# Nanobody mutations against an FeS cluster biogenesis domain-containing protein

Target, an FeS cluster biogenesis domain-containing protein: MVKMTIEADALNLLEKRGYSKFPLLLIVDGGGGDYSIEGGSCSLGADYSIIALDTRQTDSRYPIEIQTNTDLKIYTSDYDLAFLGDNLVLYIKDTTLHLRNDGGLLTGNVKLAKASDIAEAAKRGQLYDKNC

Starting nanobody, numbered sequentially along the chain: QVQLVESGGGLVQAGGSLRLSCTASGRSISDYAMAWFRQAPGKERDRVSAIAPDGSLTWYHDSVKGRFTISRDNAKNTVYLQMNSLKPEDTAVYYCAAIAKYVTDPGDPSIYWGQGTQVTVSS

In silico complex, binder last:
């Protein structure tokens, strides 16, 4: 069973930015796929993203629900789970969203994106996240 | 179809080292995350380590962090687990896994498993 604690400030950020209406995905993004926001040009390779779906219907490619201390519905896959470890914590530090597990920090900059925005950028031949 | 064959297991004294190899056939592993799992008698299969397709991200279970190193050589279709400072608690059958981000062919599993290789660490 995969568990994640979402600290209050992180929950507030997600709610304020509109990430509480629809199911969320927690993914490891190395470029490619429907929810990628990095075109593989980031110098550090794969990174962690939270993607808000654009309906209440889940995506069957991400069938694993992460148990949280909140009402958020967060899902992942066997692929992504391989890099998540145990006892995840999502929290704010230095104004950015961080993810850690029992082994330590996974990333100090969890990327946020909405699936509809990613799809719209892809239609224009653009990357959603140009800040790499 | 992907077939995975592990090698390099054996008997070693505590404090010793082993290097496991896992060679894939059928498809290139360049599109797969590769992982090592282990299963001790009477216990469930546990995650040990994982490595992204391009090697840019690795993950280690706390119990092995600092002692084990995962690596991959996509040109040889092989993933490795270097195990140093072995402890009796590391005794298990070690399994290689290839994990697809997307299932491209109908009927393919999301995870391909090897048959396992025994590692026994004596005190």
């Amino acid at each position: 069973m995969v568990k994640m604690t979402i600290e209050a400030d992180a929950l507030n950020l997600l709610e304020k930015r509109g990430y509480s209406k629809f199911p969320l995905l927690l993914i490891v993004d190395g470029g490619g796929g429907d929810y990628s926001i990095e075109g593989g040009s980031c110098s550090l390779g794969a990174d962690y993203s939270i993607i808000a779906l654009d309906t209440r219907q889940t995506d069957s490619r991400y069938p694993i629900e992460i148990q949280t201390n909140t009402d958020l519905k967060i899902y992942t896959s066997d692929y992504d789970l391989a890099f998540l470890g145990d006892n995840l914590v999502l929290y704010i530090k230095d104004t950015t969203l961080h993810l850690r597990n029992d082994g330590g920090l996974l990333t100090g900059n969890v990327k946020l994106a909405k699936a509809s925005d990613i799809a719209e950028a892809a239609k224009r031949g653009q990357l959603y996240d140009k800040n790499c | 179809q992907v077939q995975l064959v592990e090698s390099g297991g054996g008997l070693v004294q505590a404090g010793g080292s082993l290097r496991l190899s896992c060679t894939a056939s059928g498809r290139s592993i360049s599109d797969y995350a590769m992982a090592w799992f282990r299963q001790a008698p009477g216990k469930e299969r546990d995650r040990v380590s994982a490595i992204a397709p391009d090697g840019s991200l690795t993950w280690y279970h706390d119990s092995v962090k600092g002692r084990f190193t995962i690596s991959r050589d996509n040109a040889k279709n092989t993933v490795y687990l270097q195990m140093n400072s072995l402890k009796p608690e590391d005794t298990a059958v070690y399994y290689c896994a290839a994990i697809a981000k997307y299932v491209t062919d109908p009927g393919d599993p999301s995870i391909y498993w090897g048959q396992g290789t025994q590692v026994t660490v004596s005190s």

All structures and effects on binding described here are computed predictions, not laboratory measurements.

## A33->S/I111->Y

The mutant under evaluation is A33->S/I111->Y, and it is predicted to bind far more loosely than the baseline, which is the starting design. In the baseline, A33 of CDR1 rests against target Y79 and F83, and I111 of CDR3 against target D78. The mutant cannot be placed reliably on the target. A hydroxyl may suit the aromatic patch poorly, or tyrosine may be too bulky, but neither mutation is isolated.

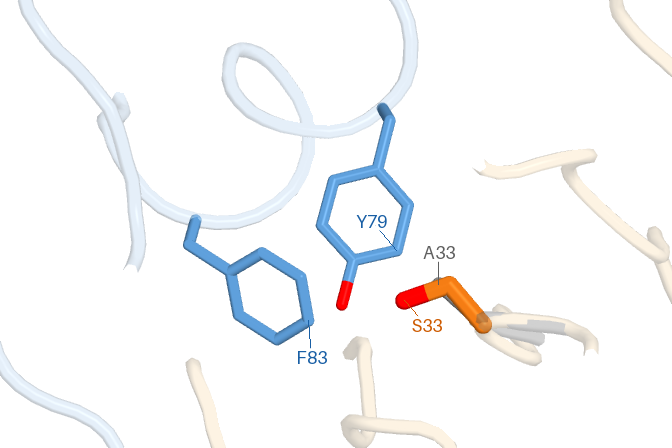
A33->S beside target Y79 and F83, with the old side chain gray, the new one orange and target residues blue. Each close-up shows one of several predicted models, with close polar atoms joined by dashes; some don't hold up in repeat predictions, and the text doesn't count them.

## L57->R/I99->G

When L57->R/I99->G is introduced, the modelled complex is much weaker. Binder L57 in CDR2 ordinarily meets target A46, Y48 and F83, while I99 in CDR3 covers target D78 and Y79. No dependable binding geometry emerges. Putting a charge into one nonpolar contact and deleting the side chain at another could each contribute.

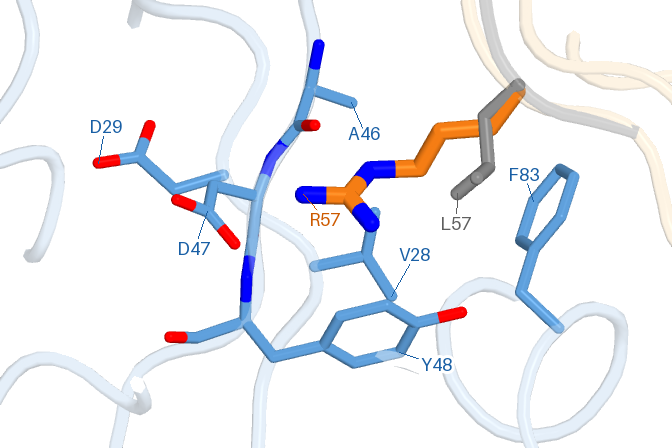
L57->R, laid onto the baseline's pose, near target A46, Y48 and F83.

## A50->M/S110->N

The A50->M/S110->N mutant should bind far less avidly than the baseline. Binder A50 in CDR2 sits against the target's helical A82 and F83, and S110 in CDR3 hydrogen-bonds to target D78. Methionine may overfill a space suited to a methyl group, although the mutant's placement is too uncertain to show this, and asparagine may share the cost.

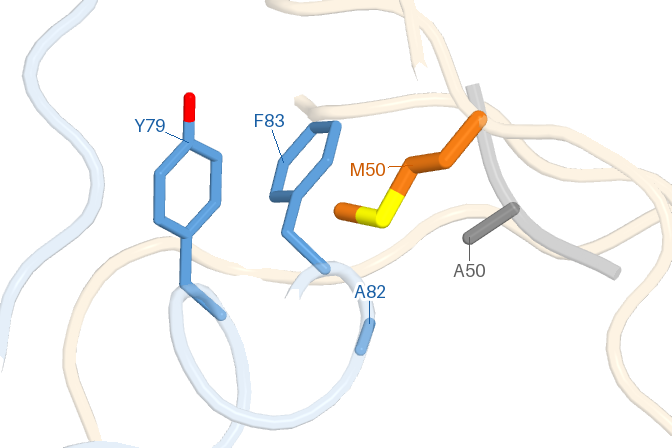
A50->M with target Y79, A82 and F83.

## L57->P

With L57->P, the binder is predicted to be about as tight as the baseline. Proline keeps the contacts with target A46 and F83 but loses Y48. A smaller nonpolar residue therefore seems adequate here. It brings no gain, so leucine stays.

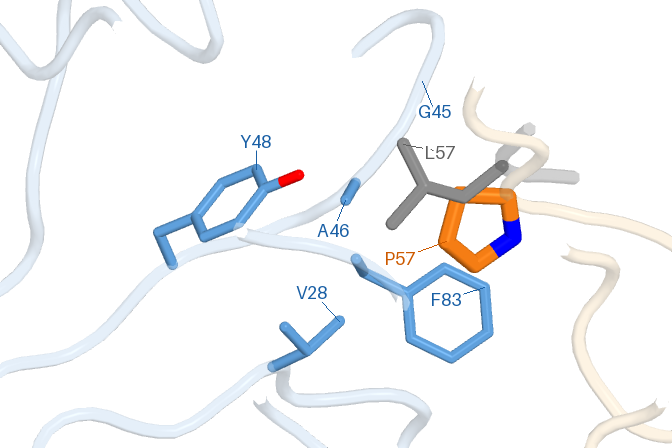
L57->P near target A46, Y48 and F83.

## A33->S/K101->H

Introducing A33->S/K101->H makes the computed complex much weaker. In the baseline, K101 of CDR3 lies along target Y79 and hydrogen-bonds to the backbone of target V28, a reach that histidine may lack. The mutant has no trustworthy pose. Both pairs containing A33->S fare badly, which casts suspicion on serine beside target Y79 and F83 without proving it responsible.

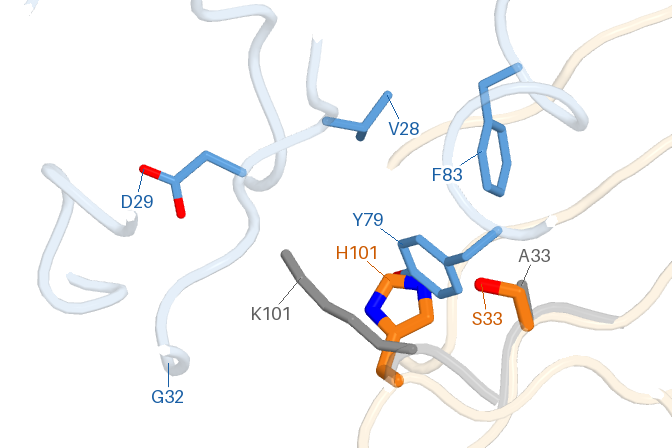
K101->H and A33->S, laid onto the baseline's pose, near target V28, Y79 and F83.

## A52->E/I99->V

The A52->E/I99->V mutant should bind less avidly than the baseline. In CDR2, E52 retains alanine's contact with target F83 and adds a hydrogen bond to target Y79. Binder V99 still meets target D78 and Y79. The contacts alone do not explain the decline; the cost of stripping water from a carboxylate beside aromatic rings is one possibility.

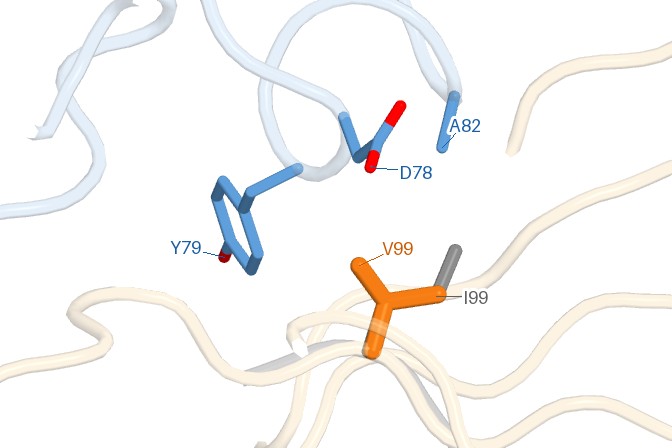
I99->V with target D78, Y79 and A82.

## P53->F

The mutation evaluated is P53->F in CDR2, and the result is a looser predicted binder than the baseline. Proline sits against target Y79, whereas phenylalanine only grazes Y79 and G30 of the target. The larger ring apparently finds no surface to settle on, and the loop may also miss proline's rigidity.

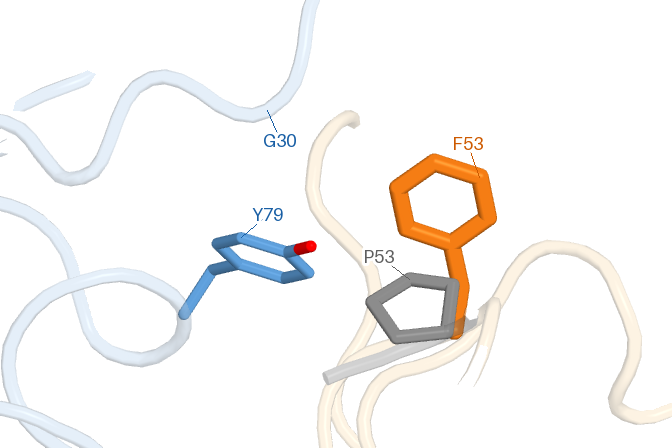
P53->F beside target G30 and Y79.

## A52->M/D105->T

When A52->M/D105->T is introduced, the modelled complex is tighter, and both mutations enter the baseline. Where alanine touches only target F83, methionine also reaches V28, A46 and Y79, although binder P53 loses its packing against Y79. CDR3 position 105 makes no lasting target contact before or after. Filling a hydrophobic hollow from position 52 is the likelier explanation, but the pair is not separated.

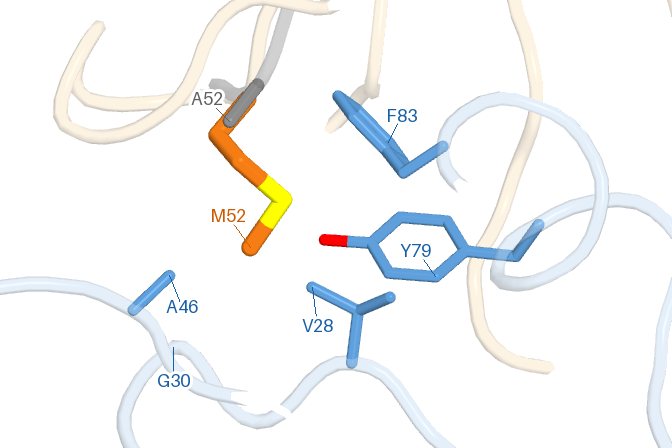
A52->M among target V28, A46, Y79 and F83.

## I51->A/I111->H

The I51->A/I111->H mutant should bind far less avidly than the new baseline. CDR2 position 51 merely brushes target F83 in either form, and binder H111 still meets target D78, while binder I99 loses that contact. These small shifts hardly account for so large a drop. I51 may support the nanobody's own fold, or histidine may be a poor substitute for an aliphatic side chain.

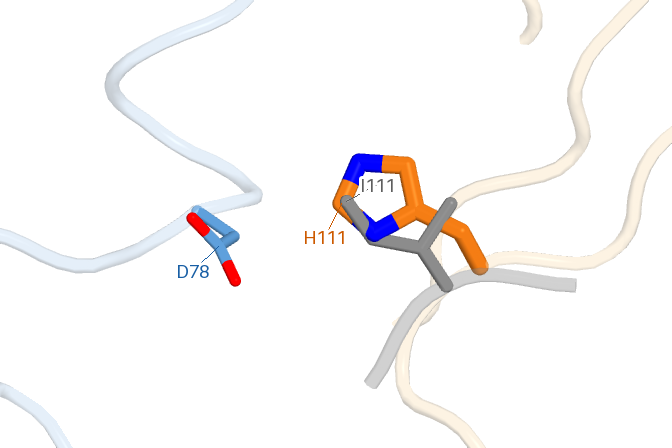
I111->H beside target D78.

## W59->F/S110->Q

With W59->F/S110->Q, the binder is predicted to be tighter than the baseline, and both mutations are carried forward. In CDR2, F59 keeps tryptophan's contacts with target F83 and G85 and adds L84, suggesting that the smaller ring fits better where the target helix turns into a loop. Binder Q110 gives up serine's hydrogen bond to target D78 and only skims S77, D78 and Y79; binder I99 also loses D78. That hydrogen bond appears dispensable here, though neither mutation can take sole credit.

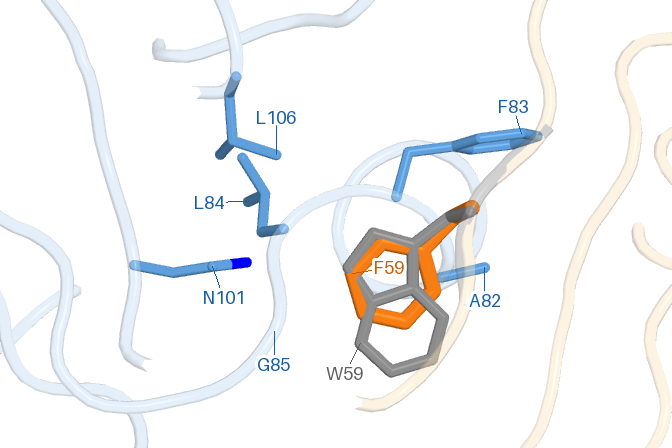
W59->F with target F83, L84, G85 and L106.

## Y102->W

Introducing Y102->W in CDR3 weakens the computed complex. In the current baseline, tyrosine nestles against target G33, R61 and Y62, and hydrogen-bonds to Y62 and the D34 backbone. Tryptophan retains only G33. Binder D62 also loses target G103, and a new hydrogen bond from binder K101 to the target G32 backbone does not compensate. This polar loop site seems to suit tyrosine's shape and hydroxyl better than a larger ring.

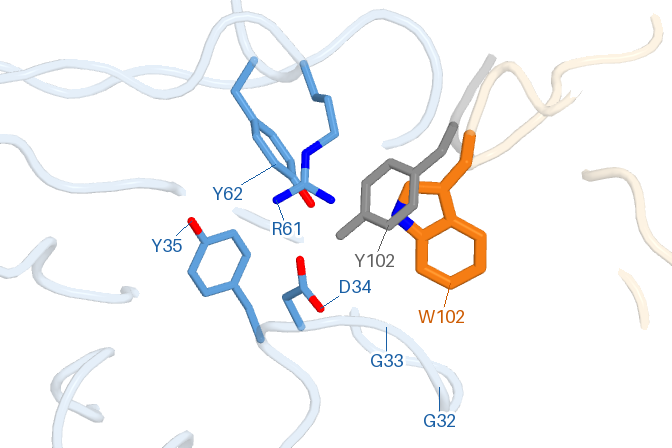
Y102->W among target G33, D34, R61 and Y62.

## A100->F

The A100->F mutant should bind less avidly than the baseline. Both residues make only glancing contact with target Y79, so the added bulk buys no packing. The contacts leave the loss unexplained, though a large ring could disturb the shape of CDR3.

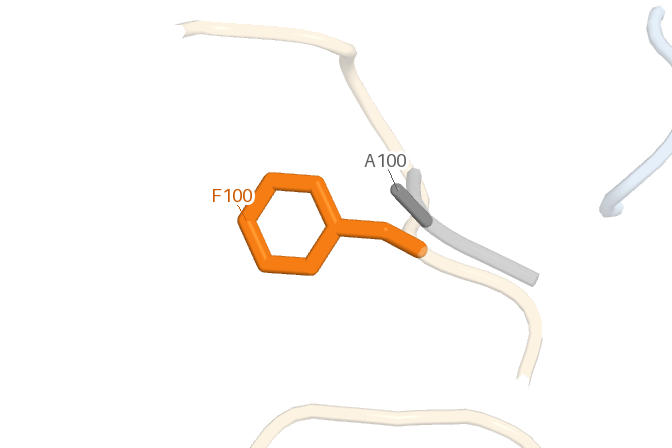
A100->F, with no target residue close enough to be drawn.

## M52->L

The mutation evaluated is M52->L, and it yields a tighter predicted binder that becomes the baseline. Leucine keeps target V28, Y79 and F83 and gives up A46, while binder L57 gains contact with target V28. Here the improvement belongs to a single mutation. A branched, less flexible hydrophobe plausibly fits the hollow more snugly and lets its neighbour close in.

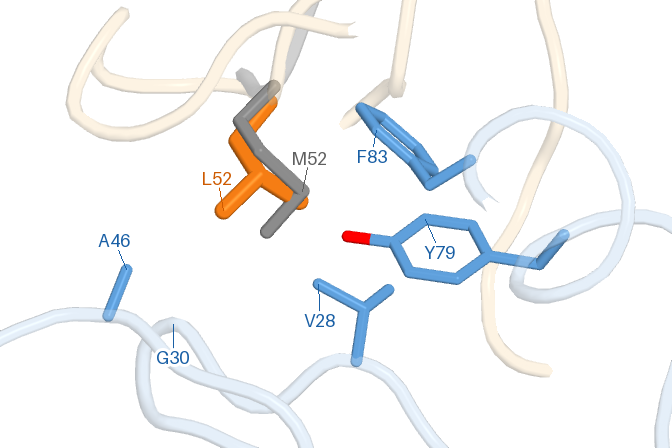
M52->L among target V28, A46, Y79 and F83.

## A33->R/I99->L

When A33->R/I99->L is introduced, the modelled complex is much weaker. Binder R33 forms a salt bridge with target D80, hydrogen-bonds to Y79 and to the V28 and Y79 backbones, and presses against V28, Y79 and F83. Binder L99 keeps target Y79, and binder K101 gains a hydrogen bond to the target G32 backbone. However, binder L52 loses target V28 and Y79, and binder L57 loses V28. Arginine appears to displace hydrophobic packing worth more than its new polar contacts, though I99->L may contribute.

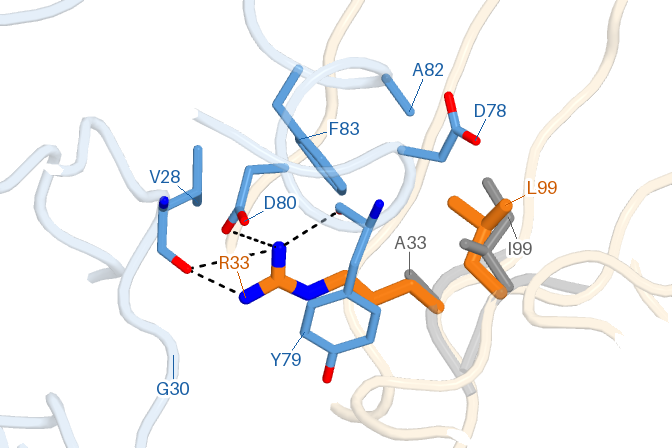
A33->R and I99->L near target V28, Y79, D80 and F83.

## P53->Q/Y102->I

The P53->Q/Y102->I mutant should bind less avidly than the baseline. Binder Q53 leans on and hydrogen-bonds to target Y79, which proline now scarcely reaches. Binder I102, however, loses tyrosine's hydrogen bonds and packing, leaving a faint touch on target G33. Binder K101 trades target G33 for hydrogen bonds to the G31 and G32 backbones, and binder D62 loses target G103. The resemblance to Y102->W suggests that removing tyrosine is the main cost.

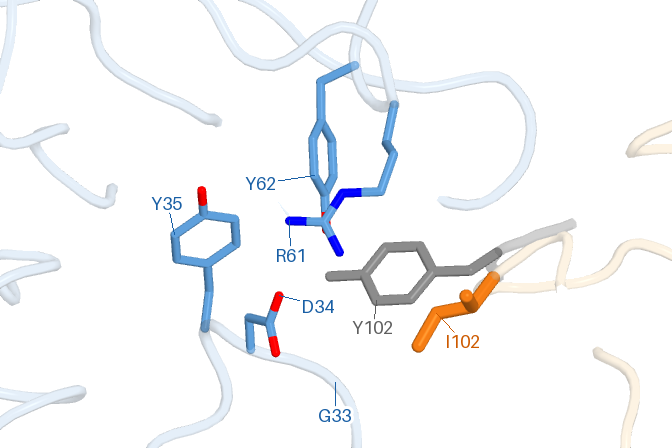
Y102->I among target G33, D34, R61 and Y62.

## S56->F/F59->M

With S56->F/F59->M, the binder is predicted to be looser than the baseline. Binder F59 by now spans target F83, L84, G85 and L106, of which methionine keeps only F83. Also in CDR2, S56 lightly touches target A46, and F56 finds no stable contact. Losing the flat ring at position 59 is the more apparent cause, although it is not tested alone.

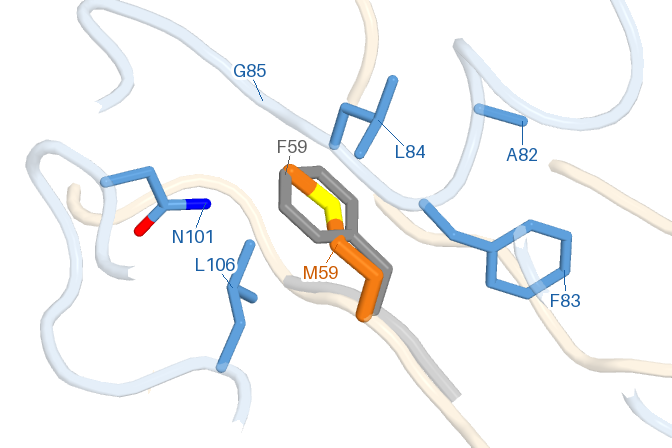
F59->M with target F83, L84, G85 and L106.

## A52->L/W59->F/D105->T/S110->Q

The best design overall is the baseline established by M52->L. It is predicted to bind far better than the start, with a confidently modelled interface.

Final sequence: QVQLVESGGGLVQAGGSLRLSCTASGRSISDYAMAWFRQAPGKERDRVSAILPDGSLTFYHDSVKGRFTISRDNAKNTVYLQMNSLKPEDTAVYYCAAIAKYVTTPGDPQIYWGQGTQVTVSS

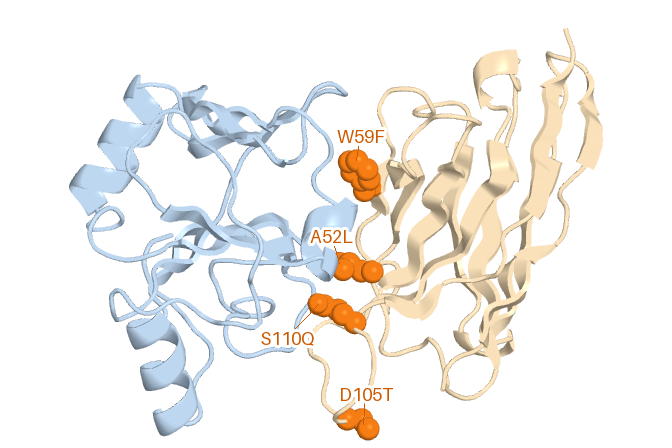
The whole final complex, with the target pale blue, the binder pale orange and side chains that differ from the start as orange spheres.

The predictions favor close nonpolar packing around target Y79 and F83. On the binder, that means alanine at 33 and 50, leucine at 52, leucine or proline at 57, and phenylalanine at 59, with I99 and I111 retained against target Y79 and D78. They also favor tyrosine at 102, which hydrogen-bonds to target Y62 and the D34 backbone, alongside binder K101 against target G33 and Y79. The preferences at 52 and 102 have support from single mutations; those at 33, 50, 59, 99, 101 and 111 rest on pairs.

The framework supplies contacts that no mutant tests directly. Binder R47 forms a salt bridge with target D86 and hydrogen-bonds to the L81 and G85 backbones, while binder D62 and K65 engage the target loop at G103. Binder D46 lies near the like-charged target D86, a possible liability.

The predictions disfavor charged residues at binder positions 33, 52 and 57, though each appears only in a pair, as well as phenylalanine at 53 or 100 and tryptophan or isoleucine in place of Y102. Above all, they favor preserving the hydrophobic fit over adding hydrogen bonds or salt bridges at its expense.